Tracing side-chain replacements in an antibody Fv designed against immunity protein 7

The target was immunity protein 7 of a polymorphic toxin system from Oryzihumus leptocrescens, possibly a single domain of it: MPAGGHPDPTAYRAVEGRLRAATDRGAVLDDPSDTELLGLLEDIDAGEGSCLIVERLDDRSGQTYVQVLRTEADPGWEVEHRAGSPERHFHTVVGDIESAHHLVAGWALDRPDWLGSVPWTRVEFNP

The starting antibody Fv was: VH: EVKLVESGPELKKPGETVKISCKASGFYFLITFINWVKQAPGKGLKWMGWIRAGTGVTTYADDFKGRFAFSLETSASTAYLQINNLKNEDTATYFCARALMIQRALDYWGQGTTLTVSS VL: DIVMTQAPATLSVTPGDRVSLSCRASQSVGNALYWYQQKSHESPRLLLKYISKLQSGIPSRFSGSGSGSDFTLTINSVEPEDVGMYYCQNISETTMTFGGGTKLEIK

A model of the two together, with the target as the first chain:
Amino acid sequence: MPAGGHPDPTAYRAVEGRLRAATDRGAVLDDPSDTELLGLLEDIDAGEGSCLIVERLDDRSGQTYVQVLRTEADPGWEVEHRAGSPERHFHTVVGDIESAHHLVAGWALDRPDWLGSVPWTRVEFNP
Amino acid sequence: EVKLVESGPELKKPGETVKISCKASGFYFLITFINWVKQAPGKGLKWMGWIRAGTGVTTYADDFKGRFAFSLETSASTAYLQINNLKNEDTATYFCARALMIQRALDYWGQGTTLTVSS
Amino acid sequence: DIVMTQAPATLSVTPGDRVSLSCRASQSVGNALYWYQQKSHESPRLLLKYISKLQSGIPSRFSGSGSGSDFTLTINSVEPEDVGMYYCQNISETTMTFGGGTKLEIK
């Protein structure tokens, strides 16, 4: 659903968001906007922490989220998302903050093109 | 400054119960997992399990299912390890350690709590 | 269950030596492989993440390599302060498994 209103019933009613963005330095934003997500990533890029996690709180199991880690390795941004279970945990690496923001905001705001925009590797946590 | 501060040394007898605390400061407690690690005298590190600070969800290693319980006091940014029906083999140092992201490295550790169980 | 085997159990070295510590998994594992150092009477500290990524604040003489079931921690030029225990760790979704450790000591 794009930011702002549209004609379906959801657009005309208050839609209760269920996202929480948090950084390791203690910034917390509920239902963050695209611009607010960029701001958190810019803070990390400037040295204010190293990671951002955005969770869907309506999944009370805590298994639906995206996370970003700023690293000193090249490329400098690791992005992971979990789609409801450990078997659906995916990792990619991107070279710039714009690409990291595209993935995080795309996931958070349910945009159609973020998932296919990069090659994801499924993370296997099995013994 | 990120810190995990554990409660002081414990001297116990078999059959008793101990509760070790791990107080976190300098970071957002609720996005972390608190792991517990046992180190018996002269031995290596043995992972006991974790508790997710935001939800209270726990996972225990097989050897630590039963007499061991993890809990939280989130208003105090504190995790607890309780060991019931203590045995001599529970004599060890117990560490708490933080993981900021699910299944990631243990990047900060408490100082360890020494537990001695003897008759 | 995964068993992590470290070799040698004890390694006696001279400062300046290049040394390698082995960590072998009982089956092929992913890339969630970590290394920790524990000096005498201290808590462990994280050295390396994801096989080879150096933790912030760790000297560059430490490096990691490997894949599959065979992993190596290398110290390019051992310093006296490197004395202690070294543990590898594999992480699965539900468990974490430490190796038995390698003791590094000065001759």

H: and L: mark the binder's heavy and light chains, and unprefixed residues belong to the target. Numbering is sequential along each chain. All structures were computed, and every effect on binding was estimated from those models rather than measured.

The site spanned several strands and their adjoining loops. H:Tyr28 lay against Ala22, Gly26 and Val28, while H:Ile31, H:Leu100 and H:Ile102 met Ile53, Cys51 and Tyr65, respectively. Salt bridges joined H:Arg52 to Glu55, H:Arg104 to Glu80 and L:Glu93 to Arg82. The target's C-terminal tail contributed Phe125 and Asn126. Each mutant was built from and compared with the best design so far, called the template.

Mutant 1. L:Ala32Val, in CDR-L1, was predicted to improve binding. Alanine had made no steady contact, whereas valine reached Phe125, suggesting that its extra methyl groups filled space beside the ring. Elsewhere, H:Ile102 gained Val68 and Leu69, and L:Ser92 loosened from Asn126. This mutant became the template.

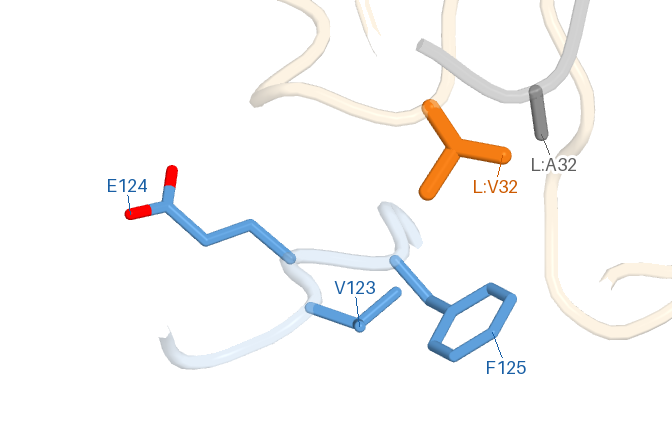
L:Ala32Val is shown beside Val123, Glu124 and Phe125, with the old side chain gray, the new one orange and target residues blue. Only one of the repeated predictions is pictured each time, with dashes for its possible hydrogen bonds; the description keeps to bonds found in a majority of the models.

Mutant 2. With L:Ser56Leu in CDR-L2 and L:Ser92Leu in CDR-L3, predicted affinity fell sharply. L:Ser56 had only grazed Thr71, Glu72 and Ala73, as L:Ser92 had Phe125 and Asn126. The mutant could not be placed reliably on the target. Leucine may have been too bulky at either edge, but neither replacement was tested alone, and both were dropped.

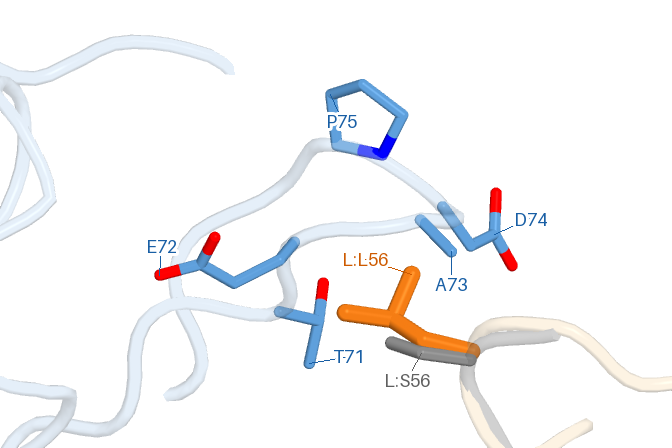
L:Ser56Leu is overlaid on the template's pose near Thr71, Glu72 and Ala73.

Mutant 3. Combining H:Gly54Ala, H:Met101Gln, L:Lys53Leu and L:Glu93Thr improved the modelled interface. In CDR-L3, L:Thr93 gave up the Arg82 salt bridge but kept Pro86, touched Phe125 and formed a backbone-to-backbone hydrogen bond with Asn126. Arg82 instead hydrogen-bonded to H:Gln103. In CDR-H3, H:Gln101 retained Ile53 and added Tyr65, although H:Ile102 lost Gln67, Val68 and Leu69. The CDR-L2 replacement, L:Leu53, exchanged His91 for Glu78, while H:Ala54 in CDR-H2, like the glycine, had no steady partner. A closer fit to the tail may have helped, but no single replacement could be credited. All four entered the template.

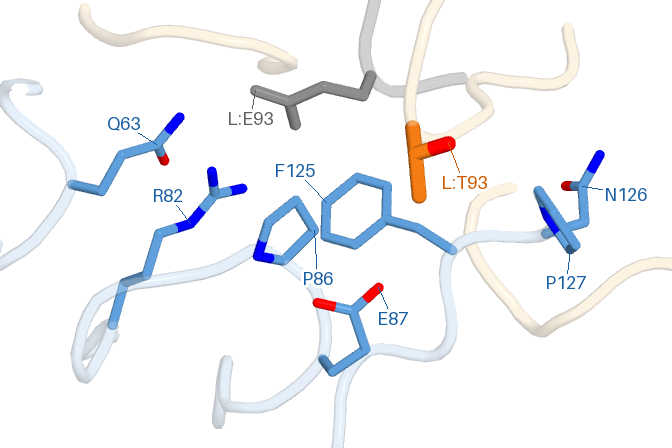
L:Glu93Thr appears with Arg82, Pro86, Phe125 and Asn126.

Mutant 4. H:Gln103Asp, in CDR-H3, was predicted to impair binding severely. Glutamine had hydrogen-bonded to Arg82 while resting against Phe125, and with aspartate no dependable complex emerged. An acid might seem a natural partner for arginine, but this one was probably too short, or too costly to bury beside an aromatic ring. Glutamine stayed.

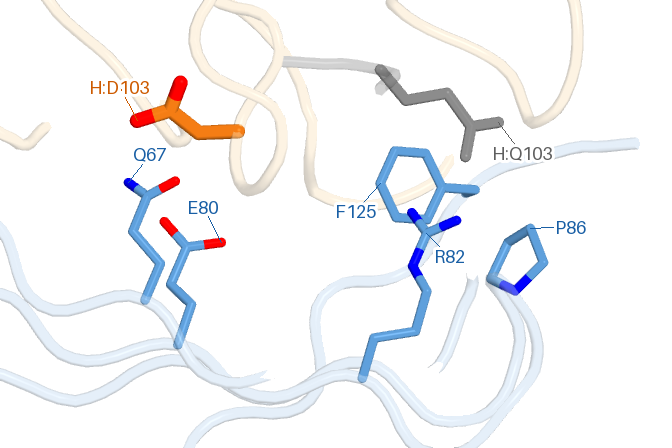
H:Gln103Asp is superimposed on the template's pose beside Glu80, Arg82 and Phe125.

Mutant 5. Predicted affinity was lower with H:Gly26Ala in CDR-H1 and L:Ser92Ala in CDR-L3. The glycine's faint contact with Arg25 disappeared, while L:Ala92 met Asn126 just as serine had. Its neighbor L:Thr93 lost Phe125. These small shifts did not clearly explain the result, and the template was retained.

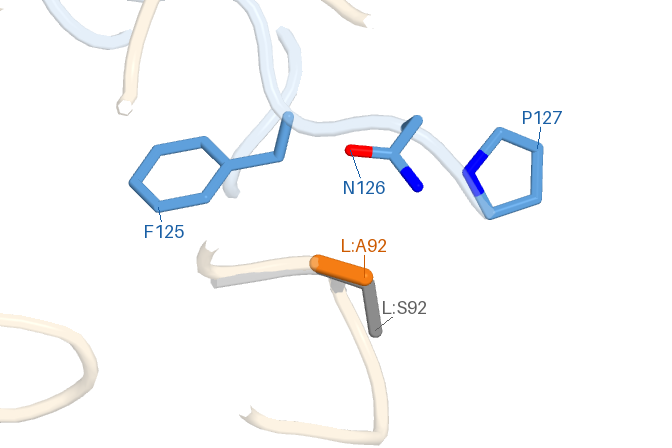
L:Ser92Ala is drawn next to Phe125, Asn126 and Pro127.

Mutant 6. Under H:Tyr28Arg, H:Arg104Phe, L:Lys49Pro and L:Tyr50Phe, the modelled interface deteriorated drastically. H:Tyr28 had lain along Asp24, Gly26 and Val28. H:Arg104 and the framework residue L:Lys49 had formed salt bridges with Glu80 and Glu78, respectively, and L:Tyr50 had hydrogen-bonded to Glu80. The mutant had no trustworthy docking arrangement and was discarded. Stripping these acids of their polar partners was a plausible cause, though the effects could not be separated.

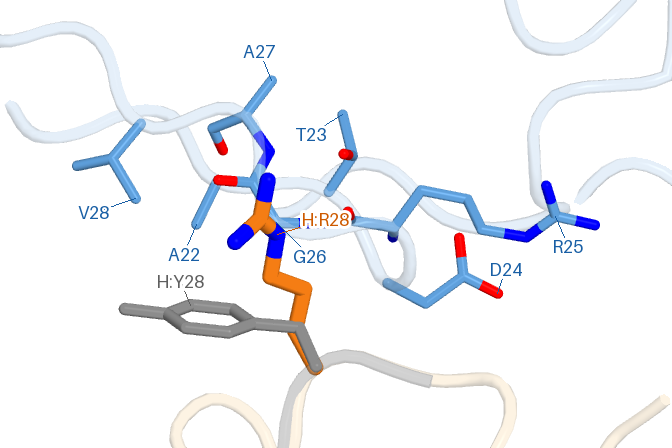
H:Tyr28Arg is laid onto the template's pose near Asp24, Gly26 and Val28.

Mutant 7. L:Val32Phe made predicted affinity fall steeply. Valine had nestled against Phe125, but with phenylalanine the binder's position became uncertain. Since valine had also outperformed alanine, this CDR-L1 position apparently had room for only a modest hydrophobic group. Valine remained.

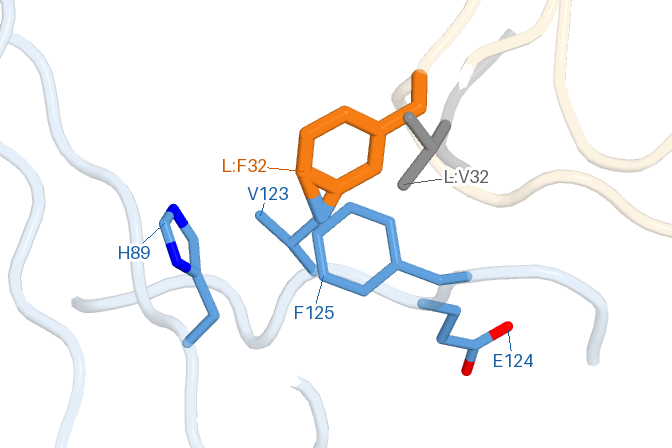
L:Val32Phe is shown with His89, Val123 and Phe125.

Mutant 8. The CDR-H3 replacement H:Gln101Val was predicted to impair binding. Glutamine had lain across Ile53 and Tyr65, whereas valine touched Gln67 instead, and H:Arg104 lost its hydrogen bond to that residue. Methionine had also reached Ile53, so length seemed to matter more than hydrophobicity. The template was unchanged.

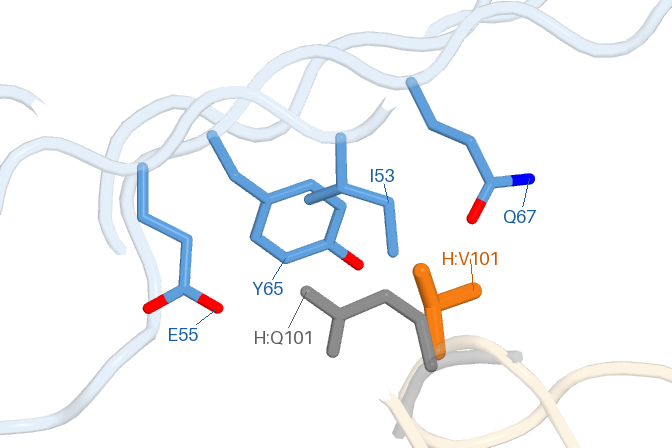
H:Gln101Val appears among Ile53, Glu55, Tyr65 and Gln67.

Mutant 9. Predicted affinity fell with L:Thr93Asp in CDR-L3. Aspartate kept Pro86 and restored the Arg82 salt bridge, but lost Phe125 and the backbone bond to Asn126. Among other losses, H:Gln103 no longer hydrogen-bonded to Arg82. As with the original glutamate, an acid here seemed to engage Arg82 at the expense of the tail. Threonine was kept.

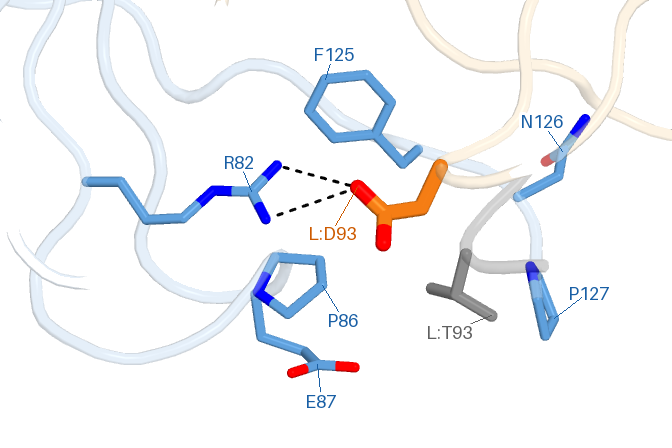
L:Thr93Asp is drawn with Arg82, Pro86, Phe125 and Asn126.

Mutant 10. H:Gly26Ile, in CDR-H1, gave much lower predicted affinity. Glycine had brushed Arg25, and isoleucine only skimmed Asp24 and Arg25. H:Arg98 gained a salt bridge to Asp24, while H:Ile31 lost Thr23 and L:Thr93 lost Phe125. The contacts hardly accounted for so large an effect. The loop may have needed glycine's backbone freedom, which would also fit mutant 5. Glycine stayed.

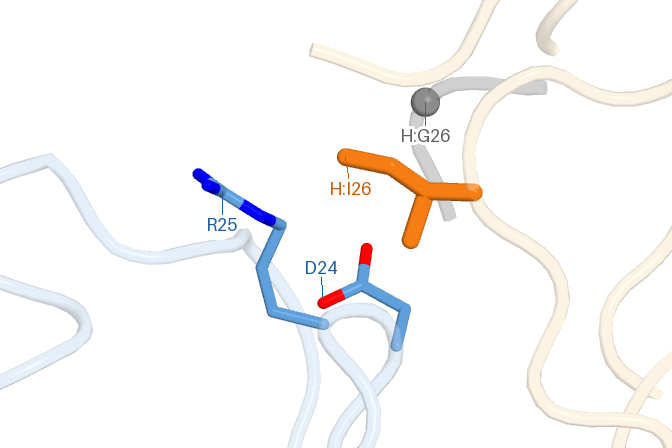
H:Gly26Ile is shown beside Asp24 and Arg25.

Mutant 11. With H:Ala99Gly, H:Gln101Lys and H:Arg104Ser in CDR-H3, plus L:Ile91Val in CDR-L3, the modelled interface deteriorated. H:Lys101 kept Ile53 and Tyr65 and added a salt bridge to Glu55, but H:Ser104 abandoned Gln67 and Glu80. L:Val91 drew back from Phe125, and light-chain hydrogen bonds to Glu124 and Asn126 vanished. Neither residue at H:99 had a steady target contact. The losses presumably outweighed the new charge pair, and nothing was carried forward.

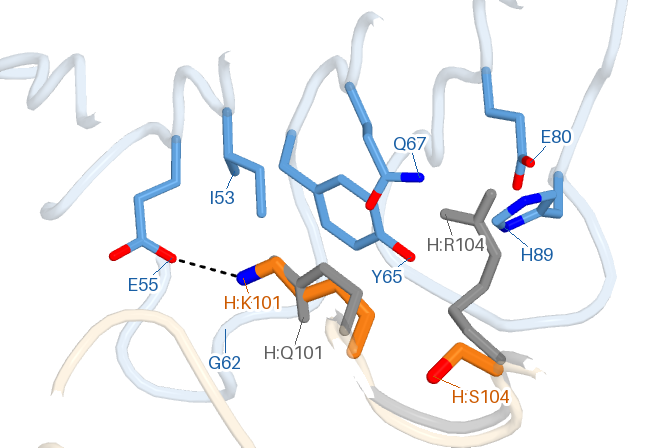
H:Gln101Lys and H:Arg104Ser appear with Ile53, Glu55, Tyr65, Gln67 and Glu80.

Mutant 12. Pairing L:Gly30Val with L:Val32Phe in CDR-L1 was predicted to impair binding greatly. L:Gly30 had lightly touched Glu124 and Asn126, and L:Val32 had met Phe125. No reliable binding mode was found for the pair, which was rejected. Phenylalanine alone had been enough for such a result in mutant 7, so the effect of L:Gly30Val remained unknown.

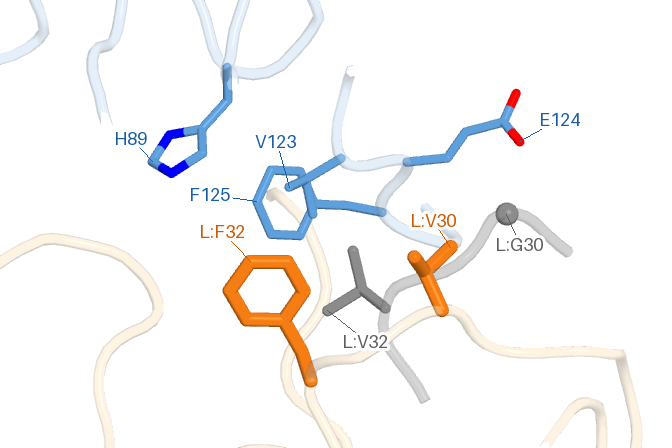
L:Gly30Val and L:Val32Phe are drawn near Val123, Glu124 and Phe125.

Mutant 13. After H:Phe33Tyr in CDR-H1 and H:Arg104Lys in CDR-H3, predicted affinity rose. Lysine preserved the packing and salt bridge with Glu80, but not the hydrogen bond to Gln67. L:Thr93 also lost Phe125, so neither lost contact appeared essential. Neither aromatic residue at H:33 steadily touched the target. The contacts left the gain unexplained, and both replacements joined the template.

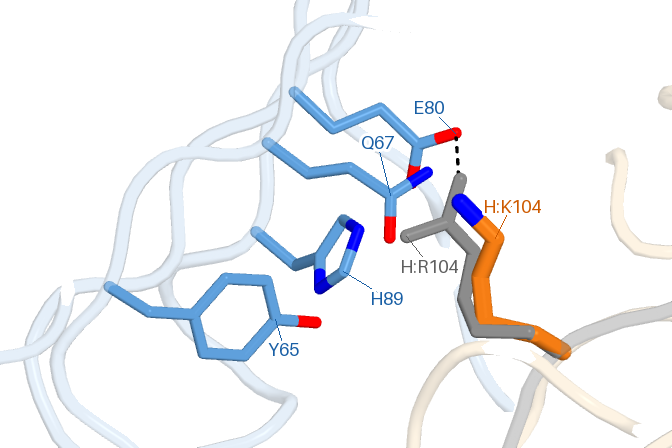
H:Arg104Lys is shown with Tyr65, Gln67, Glu80 and His89.

Mutant 14. For H:Arg52Ser, H:Ile102Leu, L:Leu53Tyr and L:Thr93Asp together, predicted affinity was far lower. Where isoleucine had made only glancing contacts, H:Leu102 settled against Tyr65, Gln67, Glu80 and His89. L:Tyr53 kept Glu78, added Val93 and hydrogen-bonded to the Pro75 backbone. However, H:Ser52 in CDR-H2 lost the Glu55 salt bridge, and L:Asp93 again traded the Asn126 backbone bond for Arg82. These losses may have outweighed the added packing, although only the aspartate had been tested alone. The template stood.

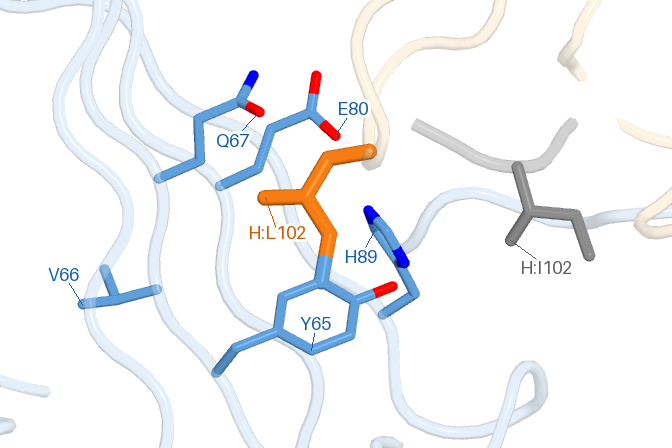
H:Ile102Leu appears beside Tyr65, Gln67, Glu80 and His89, with the template laid onto the mutant's pose.

Mutant 13 was the best design overall, with far higher predicted affinity than the start. It carried H:Phe33Tyr, H:Gly54Ala, H:Met101Gln, H:Arg104Lys, L:Ala32Val, L:Lys53Leu and L:Glu93Thr.

Its sequence was: VH: EVKLVESGPELKKPGETVKISCKASGFYFLITYINWVKQAPGKGLKWMGWIRAATGVTTYADDFKGRFAFSLETSASTAYLQINNLKNEDTATYFCARALQIQKALDYWGQGTTLTVSS VL: DIVMTQAPATLSVTPGDRVSLSCRASQSVGNVLYWYQQKSHESPRLLLKYISLLQSGIPSRFSGSGSGSDFTLTINSVEPEDVGMYYCQNISTTTMTFGGGTKLEIK

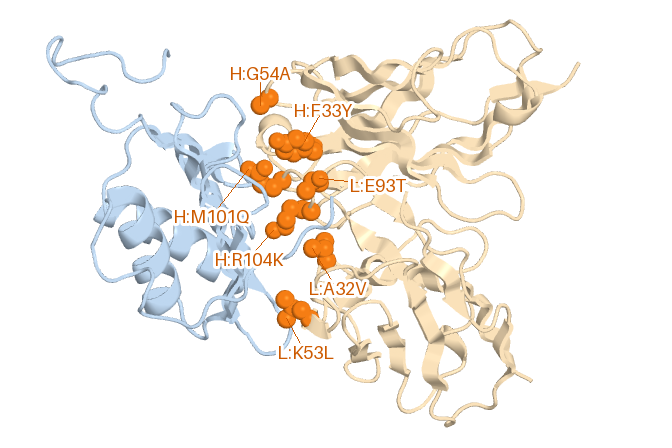
The final complex is shown with the target pale blue, the binder pale orange and the side chains that differ from the start as orange spheres.

The predictions favored a binder that answered the target's acids with positive or hydrogen-bonding groups: H:Arg52 at Glu55, L:Lys49 at Glu78, and L:Tyr50 with lysine or arginine at H:104 for Glu80. H:Tyr28, H:Ile31 and H:Leu100 supplied packing, although their individual contributions were never isolated. Single replacements gave firmer support for a long side chain at H:101 reaching Ile53 and Tyr65, and for neutral glutamine at H:103 between Arg82 and Phe125. Along the tail, they favored a compact hydrophobe at L:32 and threonine at L:93.

The predictions disfavored replacing glycine at H:26, putting phenylalanine at L:32, shortening H:101 to valine and placing aspartate at H:103 or L:93. Extra salt bridges or packing did not raise predicted affinity in mutants that also gave up the charge pairs with Glu55 or Glu80, or the hydrogen bonds to the tail.